Interviewer: The surface our nanobody covers is a mostly helical face of Mu-like prophage FluMu protein gp41, where hydrophobic side chains lie beside a run of acidic ones.

The target sequence is: MDDQSNKQWDGLTISGELRIGVYYAGSLHKRFTLRMPVTGDLIAAQELHPNGPLQLVTVEVYRRQLLALGDIPPEHLTTDLLRSSLAEFDLGVIADADEELEKKLMPPSADSPTGGESSTD

The starting binder is: QVQLVESGGGLVQPGGSLRLSCAASRSGGRIIEMGWYRQAPGKERESVASHPRFMPIKYADSVKGRFTISRDNAKNTVYLQMNSLKPEDTAVYYCTTIIAFGFTRSWGQGTQVTVSS

Computed backbone of the complex, before any changes:
Amino acid sequence: MDDQSNKQWDGLTISGELRIGVYYAGSLHKRFTLRMPVTGDLIAAQELHPNGPLQLVTVEVYRRQLLALGDIPPEHLTTDLLRSSLAEFDLGVIADADEELEKKLMPPSADSPTGGESSTD
Amino acid sequence: QVQLVESGGGLVQPGGSLRLSCAASRSGGRIIEMGWYRQAPGKERESVASHPRFMPIKYADSVKGRFTISRDNAKNTVYLQMNSLKPEDTAVYYCTTIIAFGFTRSWGQGTQVTVSS
């Protein structure tokens, strides 16, 4: 099944590899593709977790940005899976990839995506 | 690891203003929150303001309307604009960050703010 969100994304992405990996259905999955976040990701994560904690909101946003993780079917690449199976080091790997995406949007000039403010990327 | 360098503290009269700055340098792990805590003598360290990446800015009730936190992401720097200062704001102010690697919190060495006549 094609993930329709993945099929519709023609913006910036980055590929990377988890250090430890997520075990799923008998296999260890490490290769990932991360898209840049959009305003809807932040809004949706906060609507699901209006009082946080920051850790859960962060995982929720990154889960939405993950277009792929190994061969895990998209409908099974969920926040619950990441909460139970993503190593803390690997959350950092995803976070570093997210930062590299941000750098690629605009070389060191001020970026101003929709909703960009003092706290934004 | 994250190294935090605060500046901007000092002695100020009641009603005055100060602006604290904190520059972060790191070798890995994205900073997902920057903020300020303070500790007055004989008291527990308390949160003053936080600026998380994915959640709203939050202030302690005692400073709402007087203090403003802001970030310059290009410089990895957080600021605390403190207006209408009161003697009870006297404390050591600590810059703090959370990084995504294990959501580890780091602290600066602190900068003294003294509000007195």

How do they meet?

Designer: The structures and binding effects described here all come from computation, not measurement. With each chain numbered sequentially, not by an antibody scheme, binder Phe54 in CDR2 rests against target Leu42, Thr58, Val61 and Tyr62. CDR1 and CDR3 add nonpolar contacts, and binder arginines reach the acidic residues.

Interviewer: What happens with E33R/R53L?

Designer: Binder Glu33 in CDR1 lies against target Leu54, and Arg53 in CDR2 forms a salt bridge with target Asp98. The pair is predicted to destabilize the complex severely. No reliable pose emerges; leucine cannot keep the salt bridge, but either substitution could be responsible.

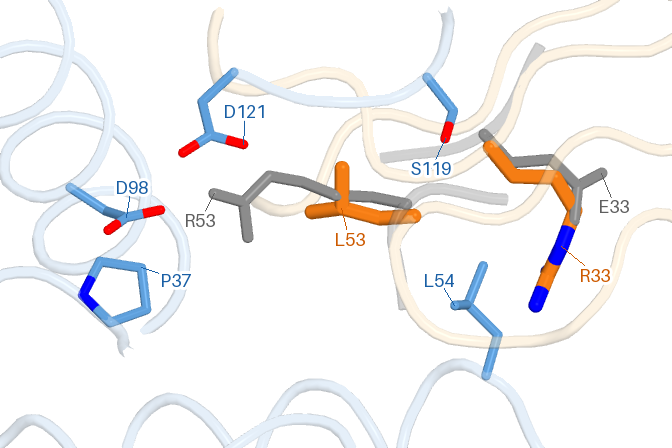
E33R/R53L is overlaid on the parent's pose, with old side chains gray, new ones orange and target residues, including Leu54 and Asp98, blue. The close-ups each come from a single predicted structure, whose polar contacts are dashed; only those that persist from model to model count as bonds in the text.

Interviewer: And A100M/F101N, in CDR3?

Designer: Binder Ala100 grazes target Leu91, Gly92 and Ala95, while Phe101 brushes target Glu88, Phe89 and Gly92. Predicted affinity is much lower than for the parent, the best design so far. The binder cannot be placed with confidence, perhaps because methionine needs more room than this helix leaves.

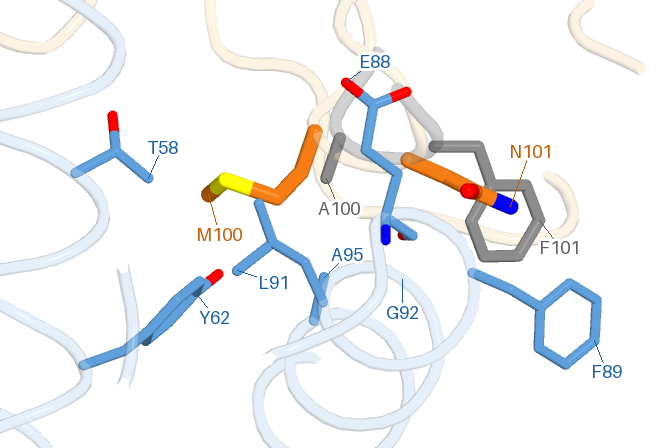
A100M/F101N is shown with target Glu88, Phe89, Leu91, Gly92 and Ala95.

Interviewer: How does R26P/F103H fare?

Designer: Binder Arg26 in CDR1 has no steady partner, whereas Phe103 in CDR3 sits against target Gln55 and Leu91. This design is far inferior by the score. Its pose is uncertain. A more polar ring may suit the leucine poorly, though proline could also distort CDR1.

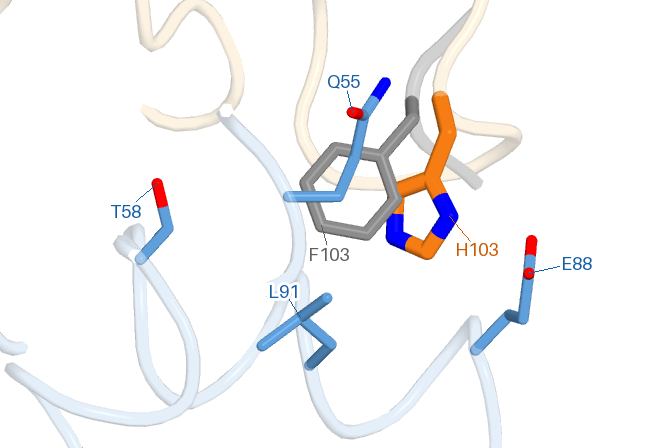
F103H appears beside target Gln55, Thr58, Glu88 and Leu91.

Interviewer: What about G28L/F103V?

Designer: Binder Gly28 in CDR1 just reaches target Asp96, and Phe103 has the same partners as before. The substitutions are expected to reduce affinity sharply. There is no dependable pose to inspect, but valine may be too short, or the loop may need glycine's flexibility.

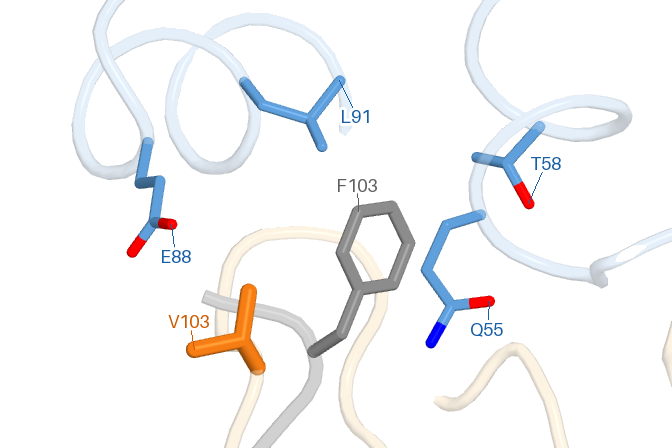
F103V is overlaid on the parent's pose near target Gln55 and Leu91.

Interviewer: And H51Y/R53F, in CDR2?

Designer: Binder His51 makes no lasting contact, and Arg53 pairs with target Asp98. The combination is predicted to be damaging. The binding arrangement is unresolved, although removing a positive charge beside an acidic patch is a plausible cost.

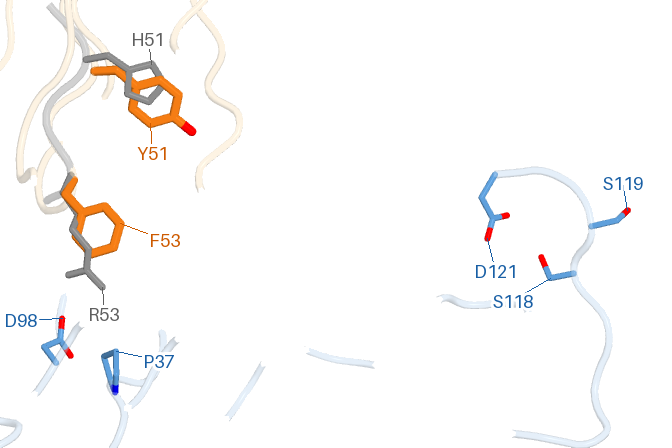
H51Y/R53F is drawn with target residues including Pro37 and Asp98.

Interviewer: What comes of R30P/I99T?

Designer: Binder Arg30 in CDR1 lies along target Ala95 and Glu99 and forms salt bridges with Asp98 and Glu102. Binder Ile99 in CDR3 has no steady contact. Predicted affinity is higher, and this becomes the parent.

The pose shifts, setting Pro30 against target Ala95 and Asp96, while Thr99 still lacks a partner. Binder Pro56 meets target Gln46, and binder Asn73 hydrogen-bonds to target Glu102. Proline may stiffen CDR1 in a useful shape, though neither substitution is isolated. The gain comes despite binder Arg26 nearing the like charge of target Lys103, and binder Met55 leaving target Gly52.

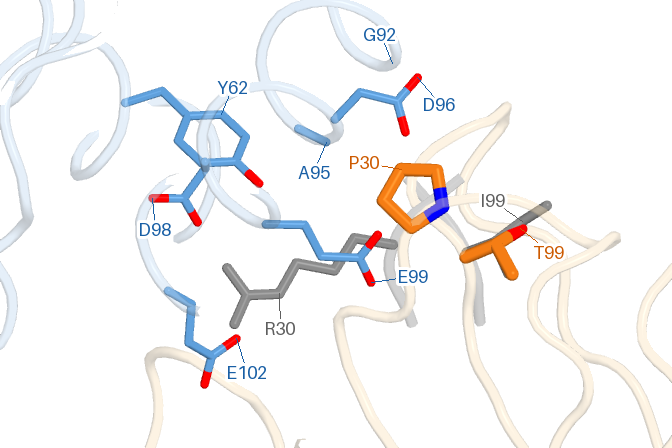
R30P/I99T is shown with target Ala95, Asp96, Asp98, Glu99 and Glu102.

Interviewer: From there, what does R53Q/G102N do?

Designer: Binder Arg53 now pairs with target Asp98 and Glu102, and the backbone of Gly102 in CDR3 hydrogen-bonds to target Glu88. This design is predicted to be highly damaging. It yields no trustworthy pose. Neutral glutamine cannot replace the charge pairing, and asparagine may strain the loop.

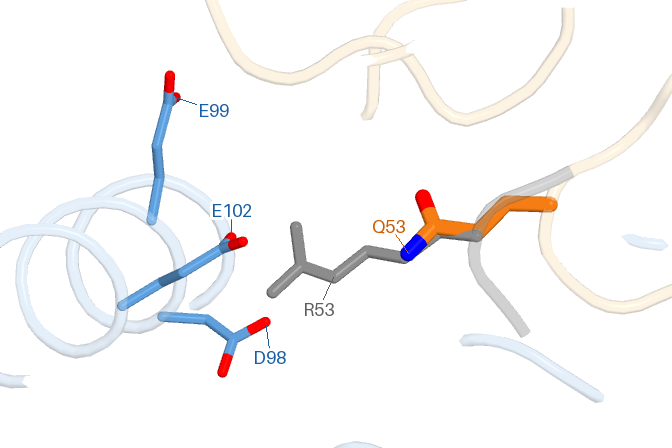
R53Q appears with target Asp98, Glu99 and Glu102.

Interviewer: What about F103I alone?

Designer: Binder Phe103 contacts target Gln55, Thr58 and Leu91. With isoleucine, predicted affinity is far lower. The pose is unsettled, but the loss belongs to this one substitution. Hydrophobicity alone seems insufficient; the site probably needs the ring's reach and flat shape.

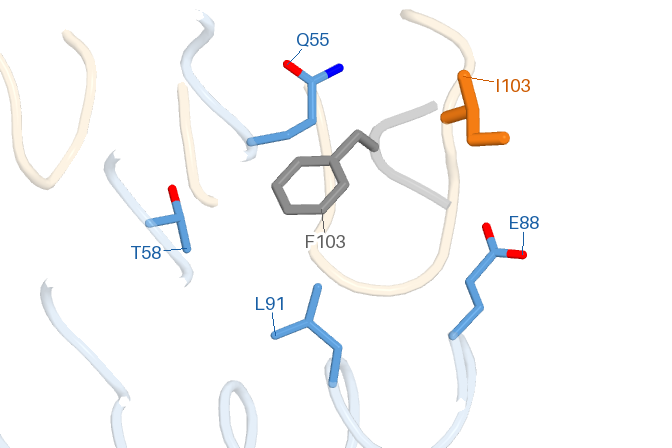
F103I is overlaid on the parent's pose beside target Gln55, Thr58 and Leu91.

Interviewer: And M55Q/F101Q?

Designer: Binder Met55 in CDR2 rests on target Leu54 and Val57, and Phe101 on target Phe89 and Gly92. The pair is predicted to stabilize the complex, and both are carried forward. Binder Gln55 keeps methionine's contacts and adds a hydrogen bond to the backbone of target Gly52, while Gln101 retains target Phe89. The new bond may explain the gain, but either substitution could contribute.

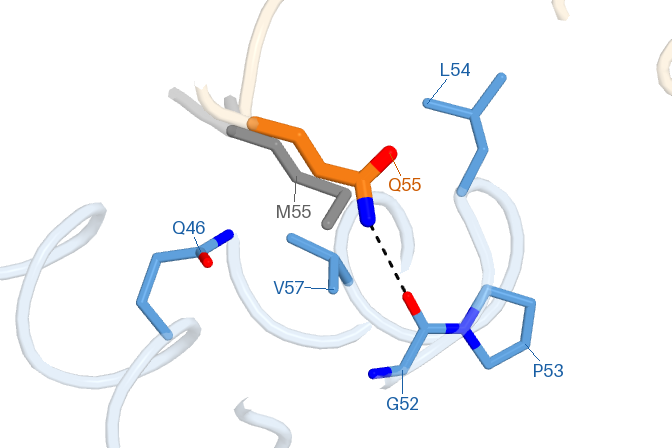
M55Q is drawn with target Gly52, Leu54 and Val57.

Interviewer: How does P52T/F103L compare?

Designer: Binder Pro52 in CDR2 skims target Leu54, and Phe103 still meets target Gln55, Thr58 and Leu91. By the score, the design is greatly inferior. Thr52 settles against target Leu54 and binder Pro30 gains target Glu99, but Leu103 misses target Thr58. Binder Phe54 also loses target Leu42, and binder Ile98 loses target Leu54, suggesting a looser hydrophobic fit overall.

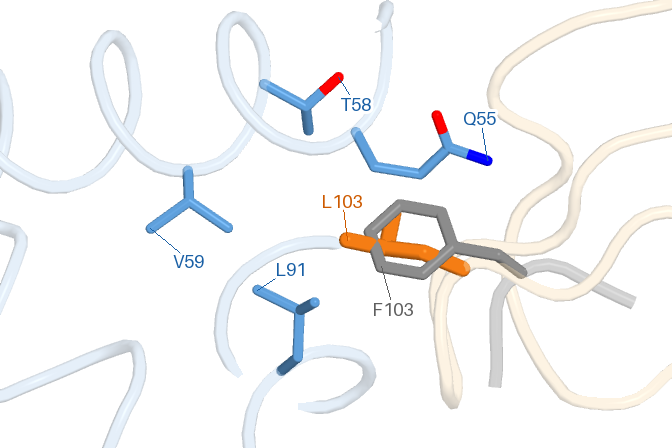
F103L is shown among target Gln55, Thr58, Val59 and Leu91.

Interviewer: What does Q55I do?

Designer: Binder Gln55 bonds to the backbone of target Gly52 and touches Leu54 and Val57. Isoleucine is expected to reduce affinity. It keeps the nonpolar contacts but cannot make the hydrogen bond, which suggests that glutamine's amide matters.

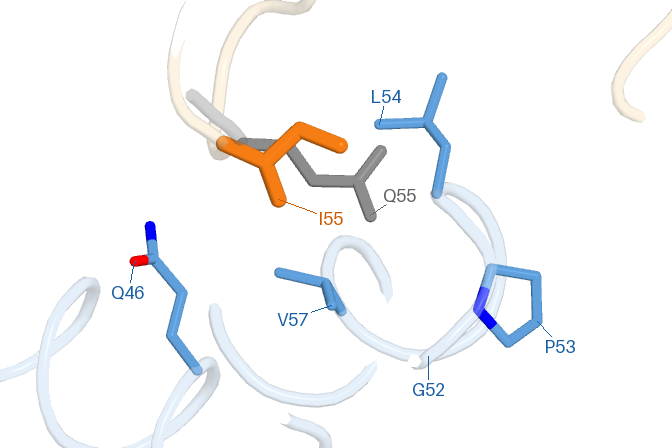
Q55I appears beside target Gly52, Leu54 and Val57.

Interviewer: And G102H/F103N?

Designer: Binder Gly102 now only grazes target Glu88, while Phe103 lies against target Gln55, Thr58 and Leu91. The pair is predicted to destabilize the complex strongly. Both new residues merely brush target Gln55 and Glu88. The backbone of binder Ala100 gains a hydrogen bond to target Gln55, apparently too little to offset the lost packing.

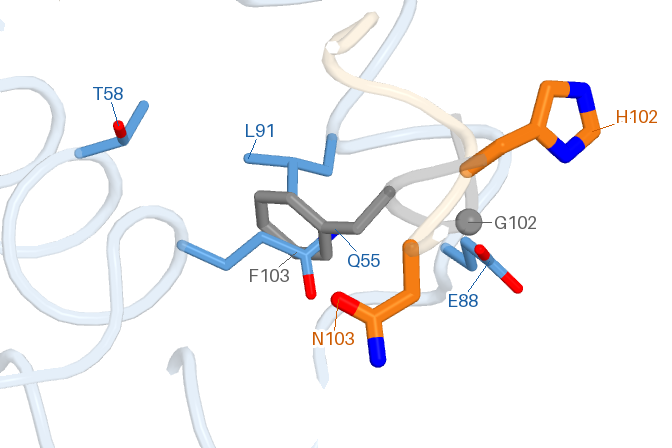
G102H/F103N is drawn with target Gln55, Thr58, Glu88 and Leu91.

Interviewer: What happens with P30R/F54L?

Designer: Binder Pro30 sits on target Gly92, Ala95 and Asp96, and Phe54 among target Leu42, Thr58, Val61 and Tyr62. Much lower affinity is predicted, with no convincing placement. Leucine may underfill that hydrophobic patch, and the restored arginine may no longer suit the parent's pose.

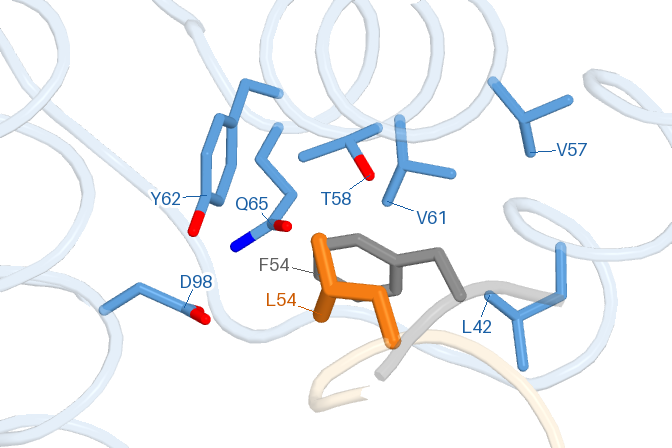
F54L is shown with target Leu42, Thr58, Val61 and Tyr62.

Interviewer: How about Q55E/F103L?

Designer: Binder Gln55 donates its hydrogen bond to target Gly52, and Phe103 covers target Gln55, Thr58 and Leu91. Replacing both is predicted to be severely damaging. The pose is unreliable, but charged glutamate cannot donate that bond, and leucine may again be a poor stand-in for the ring.

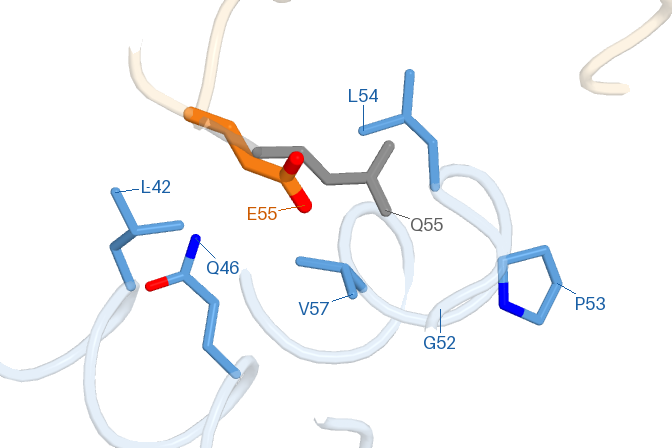
Q55E appears near target Gln46, Gly52, Leu54 and Val57.

Interviewer: And Q55G/Q101R?

Designer: Binder Gln55 engages target Gly52, Leu54 and Val57, while Gln101 leans on target Phe89. This design is inferior by the score. In a shifted pose, Arg101 meets target Gly92 and forms a salt bridge with Asp96, while Gly55 only skims target Leu42 and Gln46. The bridge probably fails to repay the loss of binder Gln55's contacts.

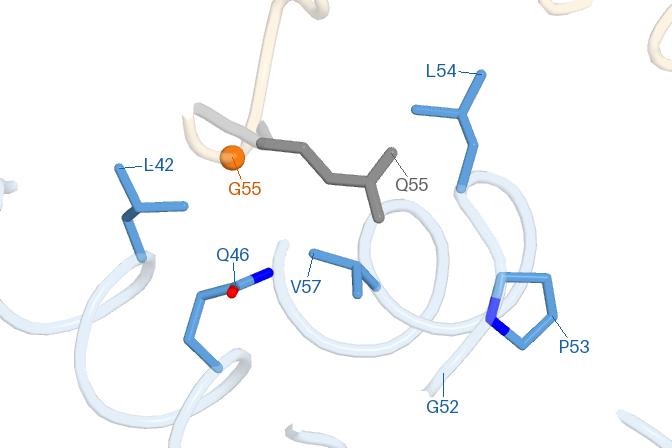
Q55G is drawn with target Leu42, Gln46, Gly52, Leu54 and Val57.

Interviewer: What comes of A100Q?

Designer: Binder Ala100 lightly touches target Leu91 and Ala95. Glutamine is expected to reduce affinity greatly. No clear pose results. Crowding against the helix is a reasonable inference, and would also fit the earlier design with methionine here.

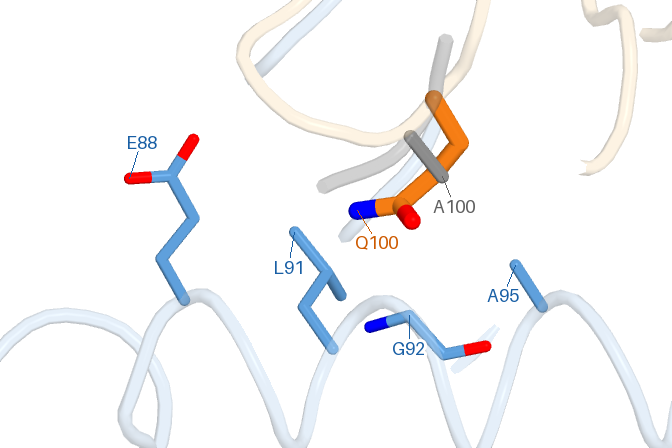
A100Q is shown beside target Glu88, Leu91, Gly92 and Ala95.

Interviewer: What about I32M?

Designer: Binder Ile32 in CDR1 rests against target Leu54. Methionine is predicted to be advantageous and is kept. The pose shifts, and Met32 only brushes target Leu54, Thr58 and Tyr62. Binder Pro30 gains target Glu99, and binder Phe103 gains target Leu54, which binder Glu33 loses. Methionine's own contacts do not explain the gain; its flexibility may let other residues settle better.

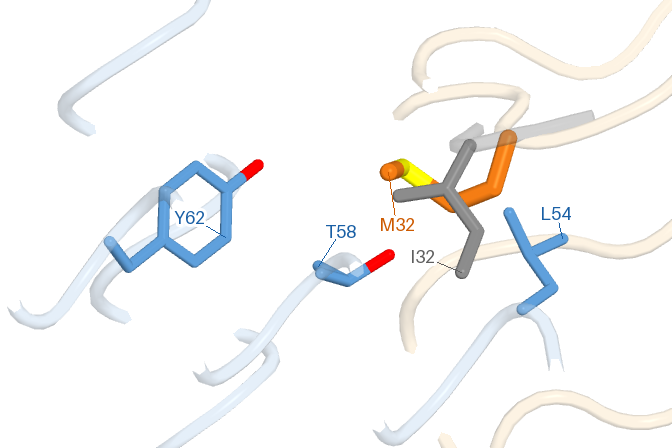
I32M appears with target Leu54, Thr58 and Tyr62.

Interviewer: Which design is best overall?

Designer: The one carrying R30P/I32M/M55Q/I99T/F101Q. It is far superior to the start by the score, although confidence in its predicted interface is only moderate.

Its sequence is: QVQLVESGGGLVQPGGSLRLSCAASRSGGPIMEMGWYRQAPGKERESVASHPRFQPIKYADSVKGRFTISRDNAKNTVYLQMNSLKPEDTAVYYCTTITAQGFTRSWGQGTQVTVSS

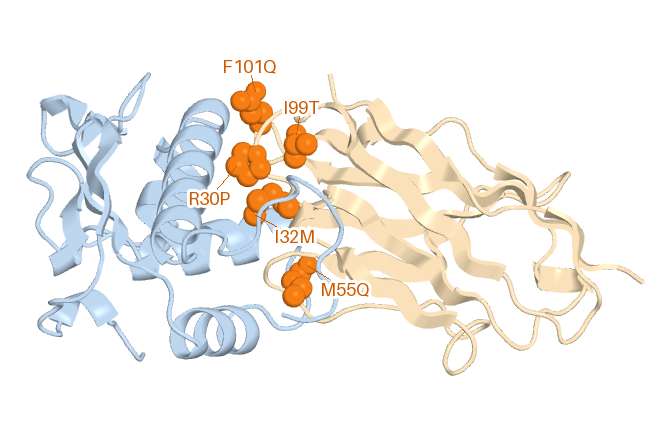
The final complex shows the target in pale blue and the binder in pale orange, with side chains that differ from the start as orange spheres.

Interviewer: So what does this target want from a binder?

Designer: The predictions favor phenylalanines on its hydrophobic face: binder Phe54 against target Leu42, Thr58, Val61 and Tyr62, and binder Phe103 against target Leu54, Gln55, Thr58 and Leu91. The case for Phe103 is firmer, since every design replacing it has much lower predicted affinity, including a single substitution.

Around those rings, they favor binder Gln55, which combines packing with a hydrogen bond to the backbone of target Gly52, and a flexible methionine at binder position 32. They also favor a positive Arg53 facing target Asp98 and Glu102, and a compact Pro30 against target Ala95, Asp96 and Glu99, though that evidence comes from paired substitutions.

They argue against shrinking either phenylalanine or making Phe103 polar, removing the charge of Arg53, giving up the hydrogen-bond donor at binder position 55, and putting a long side chain in place of Ala100.